The binder, an antibody Fv, covered a patch of strands and flanking loops on a DUF2190 domain-containing protein from Actinomycetes.

Target: MSAIPMVTKHGPKTFHVTETVRGGQVVEARTGGKVGVAAADSGTVLGVSIGDAAPPSSASSADAFGNPLVSAVSVPEYTAVAYGGIEVRCVFSAAAAFGEAVVSAGDGKVKPAGASPTGRILGYVTEPAGVTAADQSGLVRTL

Starting Fv: VH: QVQLQESGPGLVAPSQSLSITCTVSGFSLTGVDINWVRQPPGKGLEWLGMILDEENILYNSALKSRLSISKDNSKSQVFLKMNSLHTDDTARYYCARELYDSLAYWGQGTTVTVSS VL: DIVLTQSPASLSASVGETVTITCRASGNVYNLLAWYQQKQGKSPQLLVYYADRLADGVPSRFSGSGSGTQYSLKINSLQPDDFGSYYCQHHYLTVTFGGGTKLEIK

Structure prediction before any mutation:
Amino acid sequence: MSAIPMVTKHGPKTFHVTETVRGGQVVEARTGGKVGVAAADSGTVLGVSIGDAAPPSSASSADAFGNPLVSAVSVPEYTAVAYGGIEVRCVFSAAAAFGEAVVSAGDGKVKPAGASPTGRILGYVTEPAGVTAADQSGLVRTL
Amino acid sequence: QVQLQESGPGLVAPSQSLSITCTVSGFSLTGVDINWVRQPPGKGLEWLGMILDEENILYNSALKSRLSISKDNSKSQVFLKMNSLHTDDTARYYCARELYDSLAYWGQGTTVTVSS
Amino acid sequence: DIVLTQSPASLSASVGETVTITCRASGNVYNLLAWYQQKQGKSPQLLVYYADRLADGVPSRFSGSGSGTQYSLKINSLQPDDFGSYYCQHHYLTVTFGGGTKLEIK
């Protein structure tokens, strides 16, 4: 038997999205090998989206009042997802100290994991001063 | 206009195979997840499987050994094959386009009767 | 696999009444839950996705709610056109439908 090559894979990796995802949002696994915005305390968190993405459009070329839309730029159907030690900026739903573990808070945000988390650990706060209030952003080193 | 239409054999004998074609229009199959669902007469909906692409196909675990889903993006067609048919496989078969983790657009369905 | 249990299995109500149909999951589905309406002889139509978001063109008298393992579809001010069957469906890693609820108008 020949030697099996060693393959080491780090993020980011690209995935199709099930819904609109914006850069900096926490994402979770969805059916069919896709990703979506992670639910609060998600058990299937994969990482943080690097860019914006949306499902393929089948919408009319007009708005709800029949006025033409100019389709200037299609948002990609897929996004790169940061994981595997990549540091990214996340929005926090609560204050968090440097070094704290974080989980999904929902709406693409993170929160401190607490002592007995029900969600999958996304990573750890690497913002040196921490985050002092809800809706502030801070650095997170993803797992 | 997003449209899906199923085309199948109508009547099939037990132990044979079923092949149904879903033809879509008004959108490209590229990057779009198509689901298959069936409904036995007078009964509820049963999910059969889904396909995004050749690396991302998922089947109902109870039926997986008998199911095969494939697609041809250039022909705007998705295919369902089910082997080793039983009379319990008599149902209306639907294809549906997934959007937002739900089945947003449905075909009208095609009835398949499995009988001697 | 997660099992969805709908209740009631059938329901009779008068035009103008408010009804609630429930869907209980055997495990957390994280709001990845949809509701469908199926009129006799017709294909299902999406009503609600992500537990509480209305699909395009669905009247606002329909609303979804719930989280975790407990979800509901509420229909305010029933209209004659609302009778038919209703199904919940989760999309958490796998896909499963509930057993259905038949709504009959008195």
């Amino acid at each position: 038997m020949s030697a099996i090559p060693m393959v080491t894979k780090h993020g980011p990796k690209t995935f199709h999205v099930t819904e609109t995802v914006r850069g900096g949002q926490v994402v979770e696994a969805r059916t069919g090998g896709k990703v979506g915005v992670a639910a609060a305390d998600s058990g299937t968190v994969l990482g943080v989206s690097i860019g914006d993405a949306a499902p393929p459009s089948s919408a009319s070329s007009a708005d709800a009042f029949g006025n033409p839309l100019v389709s200037a730029v299609s948002v990609p159907e897929y996004t790169a997802v940061a994981y595997g030690g990549i540091e990214v900026r996340c929005v926090f739903s609560a204050a968090a100290a440097f070094g704290e573990a974080v989980v999904s808070a929902g709406d693409g945000k993170v929160k401190p994991a607490g002592a007995s988390p029900t969600g999958r650990i996304l990573g750890y706060v690497t913002e040196p001063a921490g985050v002092t209030a809800a809706d502030q952003s801070g650095l997170v080193r993803t797992l | 206009q997003v449209q899906l239409q199923e085309s199948g054999p109508g009547l099939v004998a037990p132990s044979q195979s079923l092949s149904i074609t879903c033809t879509v229009s008004g959108f490209s199959l590229t990057g779009v997840d198509i689901n298959w669902v069936r409904q036995p007469p007078g009964k509820g909906l049963e999910w059969l499987g889904m396909i995004l692409d050749e690396e991302n196909i998922l089947y109902n675990s109870a039926l997986k050994s008998r199911l095969s889903i494939s697609k041809d993006n250039s022909k705007s067609q998705v295919f369902l094959k089910m082997n080793s048919l039983h009379t319990d496989d008599t149902a209306r078969y639907y294809c549906a386009r997934e959007l937002y983790d739900s089945l947003a657009y449905w075909g009208q369905g095609t009835t398949v009767t499995v009988s001697s | 696999d997660i099992v969805l249990t709908q209740s009631p299995a059938s329901l009779s109500a008068s035009v103008g009444e408010t009804v609630t149909i429930t869907c209980r999951a055997s495990g957390n589905v994280y709001n990845l839950l949809a509701w469908y309406q199926q009129k006799q002889g017709k294909s299902p139509q999406l009503l609600v996705y992500y537990a509480d978001r209305l699909a395009d063109g669905v009247p606002s008298r329909f609303s979804g709610s719930g989280s975790g393992t407990q979800y509901s579809l509420k229909i305010n001010s029933l209209q004659p056109d609302d009778f038919g069957s209703y199904y919940c469906q989760h999309h958490y890693l796998t896909v499963t439908f509930g057993g259905g609820t038949k709504l009959e108008i008195k």

The patch included the strand around Arg30, Thr31 and Lys34, plus the loops bearing Thr18 and Pro56. Binder residues are prefixed H: (heavy) or L: (light) and numbered sequentially along each chain; target residues have no prefix. All structures and effects came from computation, not experiment. Each mutant was built on, and compared with, the best design so far, the incumbent.

## Mutant 1

L:Tyr92Arg replaced a CDR-L3 tyrosine that only grazed Thr31 and Thr44. On its own, the substitution was predicted to favor binding, and the mutant became the incumbent. The arginine formed a salt bridge with Glu28 and a hydrogen bond to Thr44, so its reach and positive charge probably suited this acidic spot.

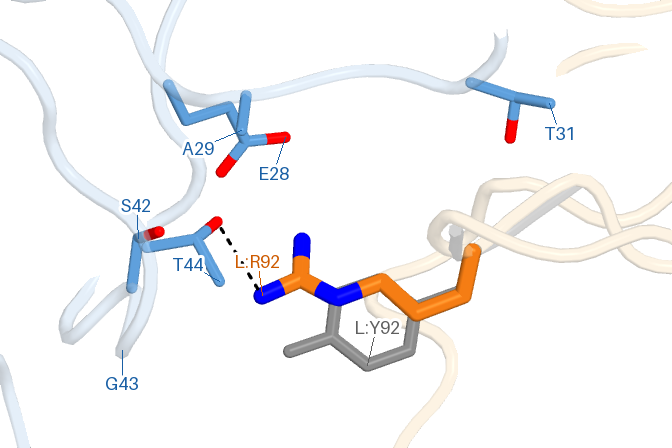
L:Tyr92Arg near Glu28, Thr31 and Thr44, with the old side chain gray, the new one orange and target residues blue. Throughout, dashed lines are the polar contacts of just the one model drawn; the discussion ignores those that don't recur across predictions.

## Mutant 2

This mutant combined H:Gly31Asn + H:Asp53Asn + H:Leu58Glu + L:Leu32Met. H:Gly31 had brushed His16, Pro56 and Glu77, H:Asp53 had no steady contact, H:Leu58 had grazed Thr31, and L:Leu32 had packed on Arg30. Predicted affinity went up, and all four were carried forward.

H:Asn31 hydrogen-bonded to His16 and packed against it and Glu77, while H:Asn53 skimmed His16. H:Glu58 rested on Thr31, and L:Met32 on Arg30. L:Arg92 traded its Thr44 bond for backbone hydrogen bonds with Thr31, where L:His91 lost one. Fuller contact may have helped, but no single substitution could be credited.

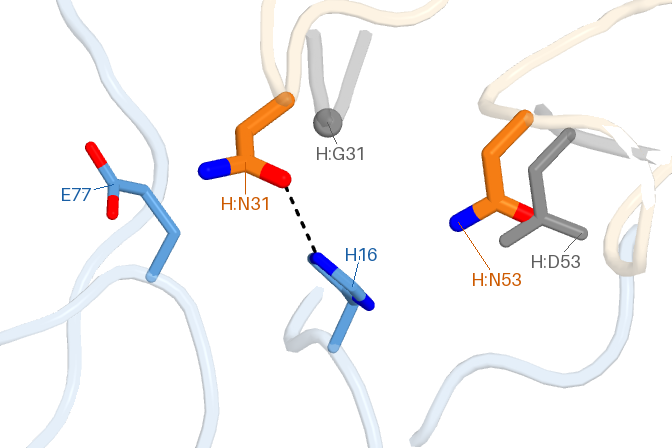
H:Gly31Asn and H:Asp53Asn near His16 and Glu77.

## Mutant 3

H:Asn31Ile changed the CDR-H1 residue that touched His16 and Glu77. The variant's computed affinity was roughly maintained, and the incumbent stayed. Isoleucine gave up the His16 hydrogen bond and packed on Pro56 and Glu77, apparently an even trade.

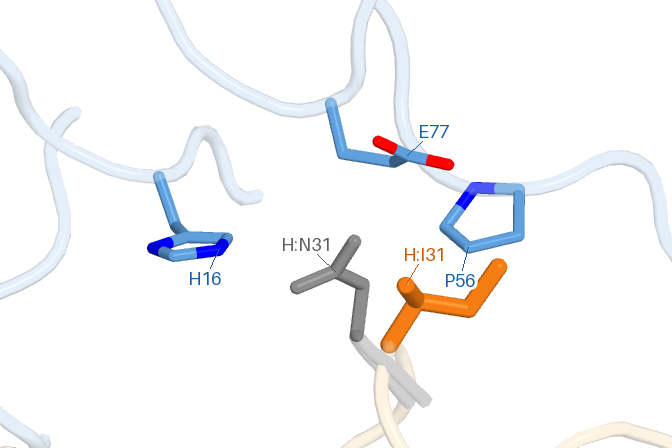
H:Asn31Ile with His16, Pro56 and Glu77.

## Mutant 4

H:Asp101Leu replaced a CDR-H3 aspartate that hydrogen-bonded to Thr18 and formed a salt bridge with Arg30, while lying near the like-charged Glu19. The model suggested far lower affinity, and the substitution was dropped. No reliable pose emerged. Leucine could make neither polar interaction, which probably outweighed any relief from repulsion by Glu19.

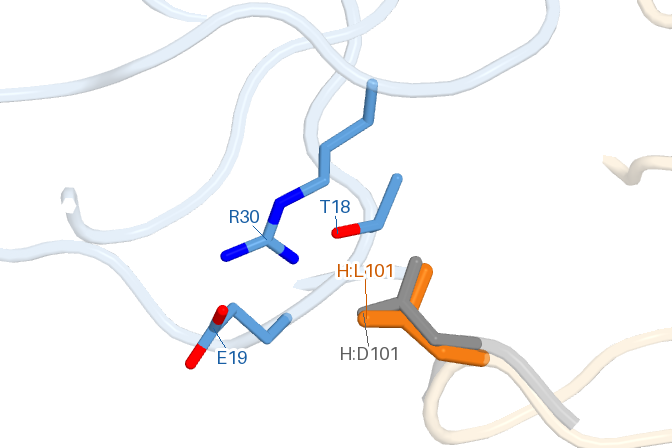
H:Asp101Leu laid onto the incumbent's pose beside Thr18, Glu19 and Arg30.

## Mutant 5

L:Thr94Glu altered a CDR-L3 residue in slight contact with Thr31. The predicted interaction lost much of its strength, so threonine was kept. The mutant could not be placed with confidence. Losing so light a contact did not explain this; perhaps a longer, charged side chain fitted poorly among the residues surrounding Thr31.

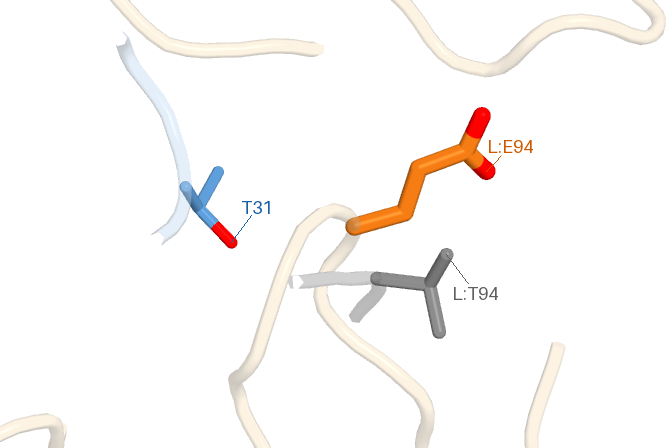
L:Thr94Glu overlaid on the incumbent's pose near Thr31.

## Mutant 6

H:Asn31Lys returned to the asparagine beside His16 and Glu77. The prediction was essentially no change in binding, and the incumbent stood. Lysine formed a salt bridge with Glu77 and packed on Pro56, but the His16 bond went, as did L:His91's packing on Thr31. As with isoleucine, gains and losses seemed to cancel.

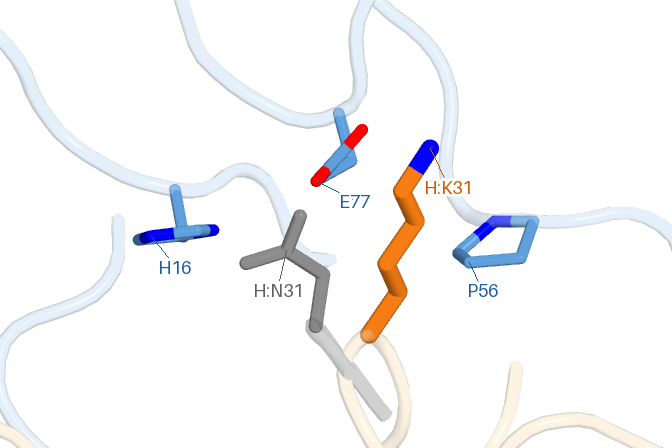
H:Asn31Lys with His16, Pro56 and Glu77.

## Mutant 7

Next came H:Asn31Leu + H:Glu98Ala + H:Asp101Met + L:Tyr50Arg. H:Asn31 had contacted His16 and Glu77, H:Glu98 had paired with Lys34, H:Asp101 had held Thr18 and Arg30, and L:Tyr50 had brushed Thr18, Glu19 and Arg30. Together they were predicted to disfavor binding strongly, and none was kept. The complex had no dependable pose. Removing two salt-bridging acids was a plausible cause, though the effects could not be separated.

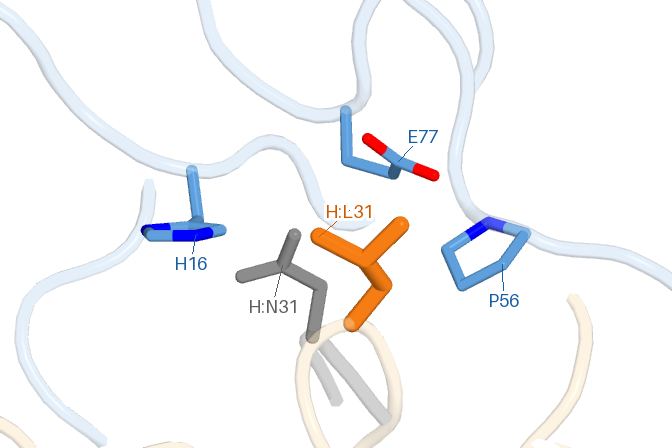
H:Asn31Leu laid onto the incumbent's pose near His16, Pro56 and Glu77.

## Mutant 8

H:Tyr100Trp enlarged a CDR-H3 ring that packed on Glu19 and Pro55. Predicted affinity went down, and tyrosine stayed. Tryptophan lost both contacts and merely grazed Thr18, suggesting that the bulkier indole could not settle where the tyrosine lay.

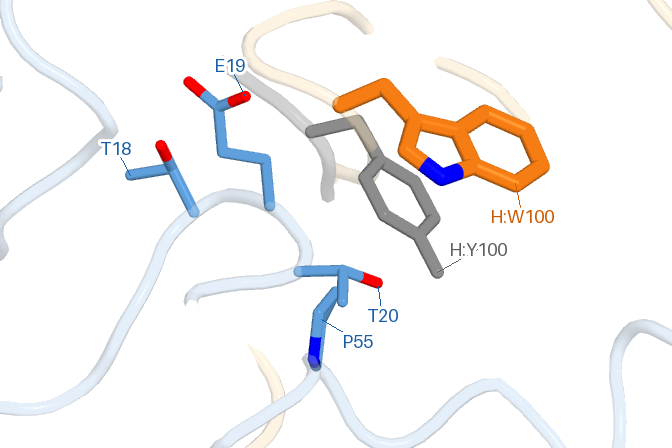
H:Tyr100Trp with Thr18, Glu19, Thr20 and Pro55.

## Mutant 9

This mutant carried H:Glu58Tyr + L:Tyr30Pro + L:Tyr50Phe + L:Leu93Ile. H:Glu58 had packed on Thr31 and L:Tyr30 on Ala39, while L:Tyr50 had skimmed Thr18, Glu19 and Arg30. L:Leu93 had lain against Ala29, Arg30 and Thr44, its backbone bonding to Thr31.

The variant's computed affinity decreased sharply, and the set was discarded. No trustworthy pose was found. Proline might have distorted CDR-L1, or the branched isoleucine CDR-L3, but neither was tested alone.

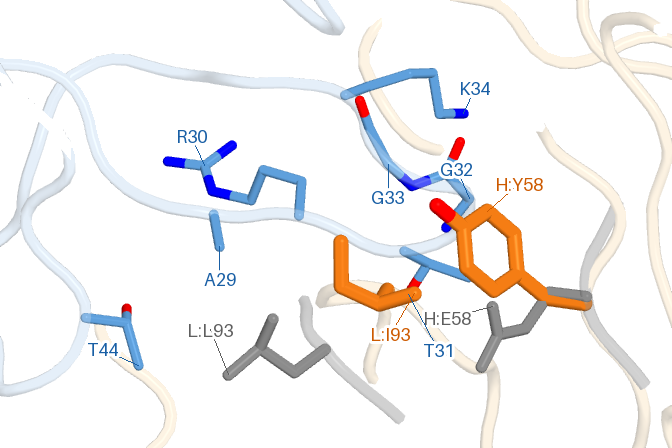
L:Leu93Ile and H:Glu58Tyr overlaid on the incumbent's pose around Ala29 to Lys34 and Thr44.

## Mutant 10

H:Leu52Phe + H:Leu99Ile + L:Met32Leu + L:His91Phe changed four packing residues. H:Leu52 had touched His16 and Lys34, H:Leu99 Ser57, L:Met32 Arg30, and L:His91 Thr31. The model put affinity far lower than before, and the incumbent remained.

H:Phe52 and L:Leu32 kept the same partners, H:Ile99 packed on Pro55, and L:Phe91 barely reached Thr31. H:Glu98 gained a hydrogen bond to Thr31, but H:Asn56 lost its bond to Gly32, and packing by H:Asp33 on Lys34 and H:Glu58 on Thr31 disappeared. The grip on the central strand may have loosened, with no one substitution clearly responsible.

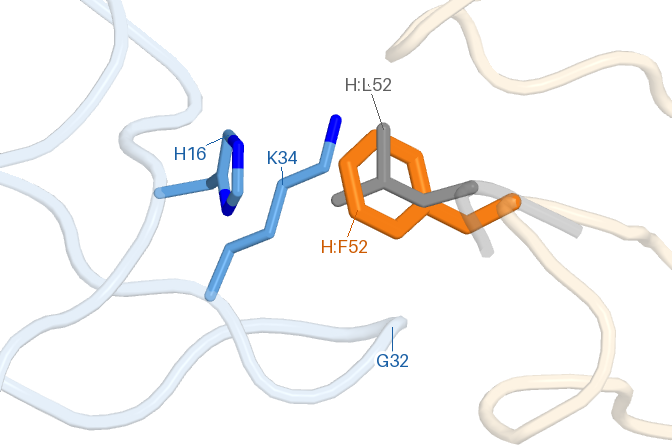
H:Leu52Phe with His16, Gly32 and Lys34.

## Mutant 11

H:Val32Gly removed a CDR-H1 side chain that just reached Pro56. The modelled interaction gained strength, and this mutant became the incumbent. Glycine made no steady contact. L:Val95 now packed on Thr31, while H:Asn31 let go of His16 and H:Asp33 lost its packing on Lys34. These contacts did not explain the gain; extra room or flexibility may have let the Fv seat differently.

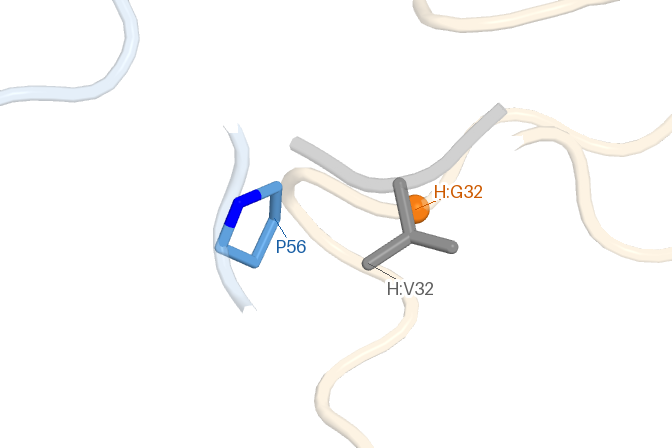
H:Val32Gly near Pro56.

## Mutant 12

H:Leu99Phe replaced a CDR-H3 leucine that now only brushed Pro55, Pro56 and Ser57. The prediction was a worse binder, so leucine was retained. Yet phenylalanine packed on Pro55 and Ser57, and hydrogen bonds appeared from H:Arg97 to the Pro56 backbone and from H:Tyr100 to Thr20. The added contacts left the decline unexplained.

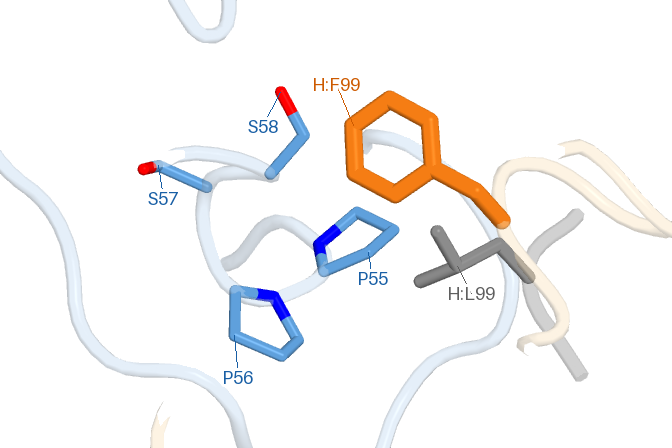
H:Leu99Phe beside Pro55 to Ser58.

## Mutant 13

L:Arg92Asn changed the arginine that paired with Glu28, sat near the like-charged Arg30 and made backbone hydrogen bonds with Thr31. Taken alone, it was predicted to disfavor binding heavily and was rejected. Its placement on the target was uncertain. Like the original tyrosine, asparagine offered Glu28 no positive charge, which probably explained part of the loss.

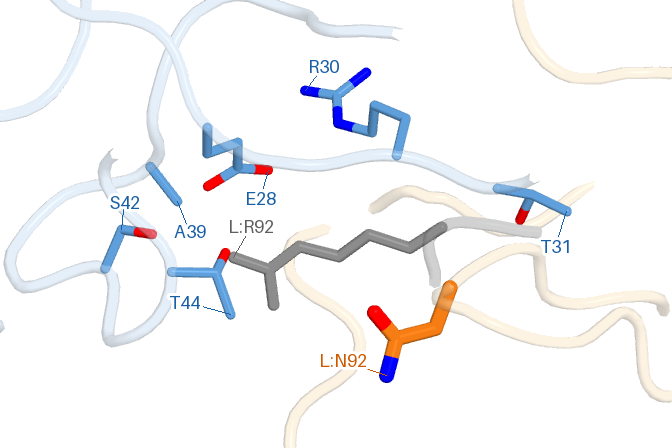
L:Arg92Asn laid onto the incumbent's pose near Glu28, Arg30, Thr31 and Thr44.

## Mutant 14

L:Tyr30His swapped the CDR-L1 ring that packed on Ala39. Predicted affinity stayed about level, and the incumbent was kept. Histidine made the same contact, so a smaller ring seemed sufficient against this small side chain.

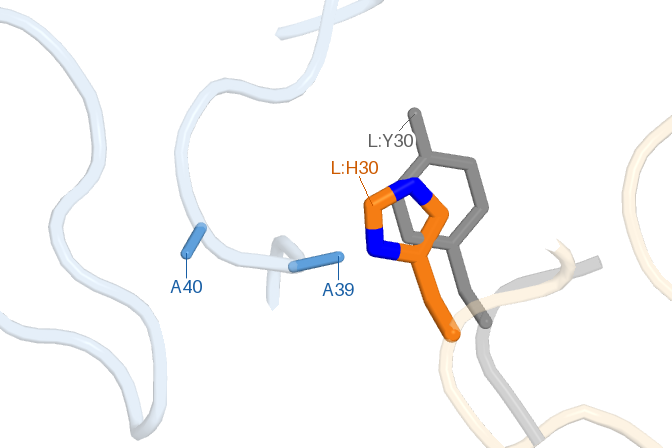
L:Tyr30His beside Ala39 and Ala40.

## Mutant 15

This mutant joined H:Asn31Val + H:Asp101Arg + L:Tyr30Asn + L:Tyr50His. H:Asn31 had by then been hydrogen-bonding to Glu77, H:Asp101 had held Thr18 and Arg30, L:Tyr30 had packed on Ala39, and L:Tyr50 had grazed Thr18 and Glu19. Computed affinity decreased greatly, and nothing was carried forward. No credible pose emerged. A positive charge facing Arg30 was a likely contributor, consistent with mutant 4, though the other substitutions may have mattered too.

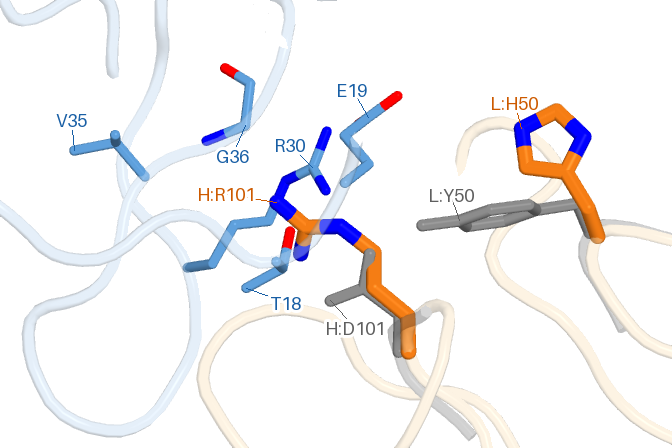
H:Asp101Arg and L:Tyr50His overlaid on the incumbent's pose near Thr18, Glu19 and Arg30.

## What the predictions favored

The best design was mutant 11, carrying H:Gly31Asn + H:Val32Gly + H:Asp53Asn + H:Leu58Glu + L:Leu32Met + L:Tyr92Arg. Its interface was modelled with confidence, and it was predicted to bind far better than the starting Fv.

Final Fv: VH: QVQLQESGPGLVAPSQSLSITCTVSGFSLTNGDINWVRQPPGKGLEWLGMILNEENIEYNSALKSRLSISKDNSKSQVFLKMNSLHTDDTARYYCARELYDSLAYWGQGTTVTVSS VL: DIVLTQSPASLSASVGETVTITCRASGNVYNMLAWYQQKQGKSPQLLVYYADRLADGVPSRFSGSGSGTQYSLKINSLQPDDFGSYYCQHHRLTVTFGGGTKLEIK

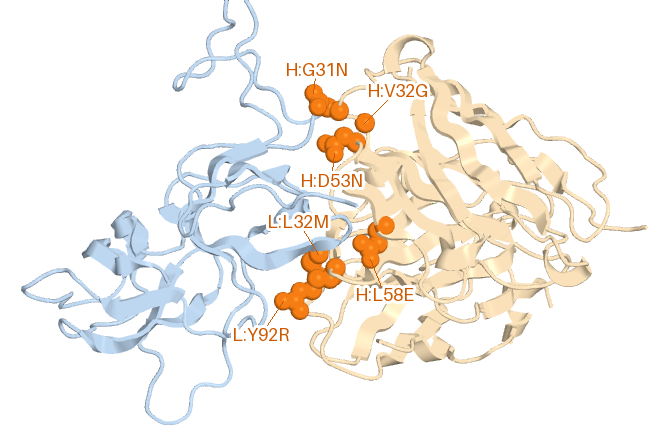
The final complex, with the target pale blue, the binder pale orange and side chains that differ from the start as orange spheres.

The predictions favored complementary charges along the central strand: arginine at L:92 for Glu28, and aspartate at H:101 for Arg30 and Thr18. H:Asp33 and H:Glu98 paired with Lys34, although neither was tested alone. Thr31 was held by backbone hydrogen bonds from L:Arg92 and L:Leu93 and by packing from both chains.

Around this core, the models preferred tyrosine at H:100 against Glu19 and Pro55, and glycine over valine at H:32. H:31 accepted asparagine, isoleucine or lysine, and L:30 tyrosine or histidine. They argued against removing the charge at H:101 or L:92, putting glutamate at L:94, and adding bulk at H:99 or H:100, even where that bulk made more contacts.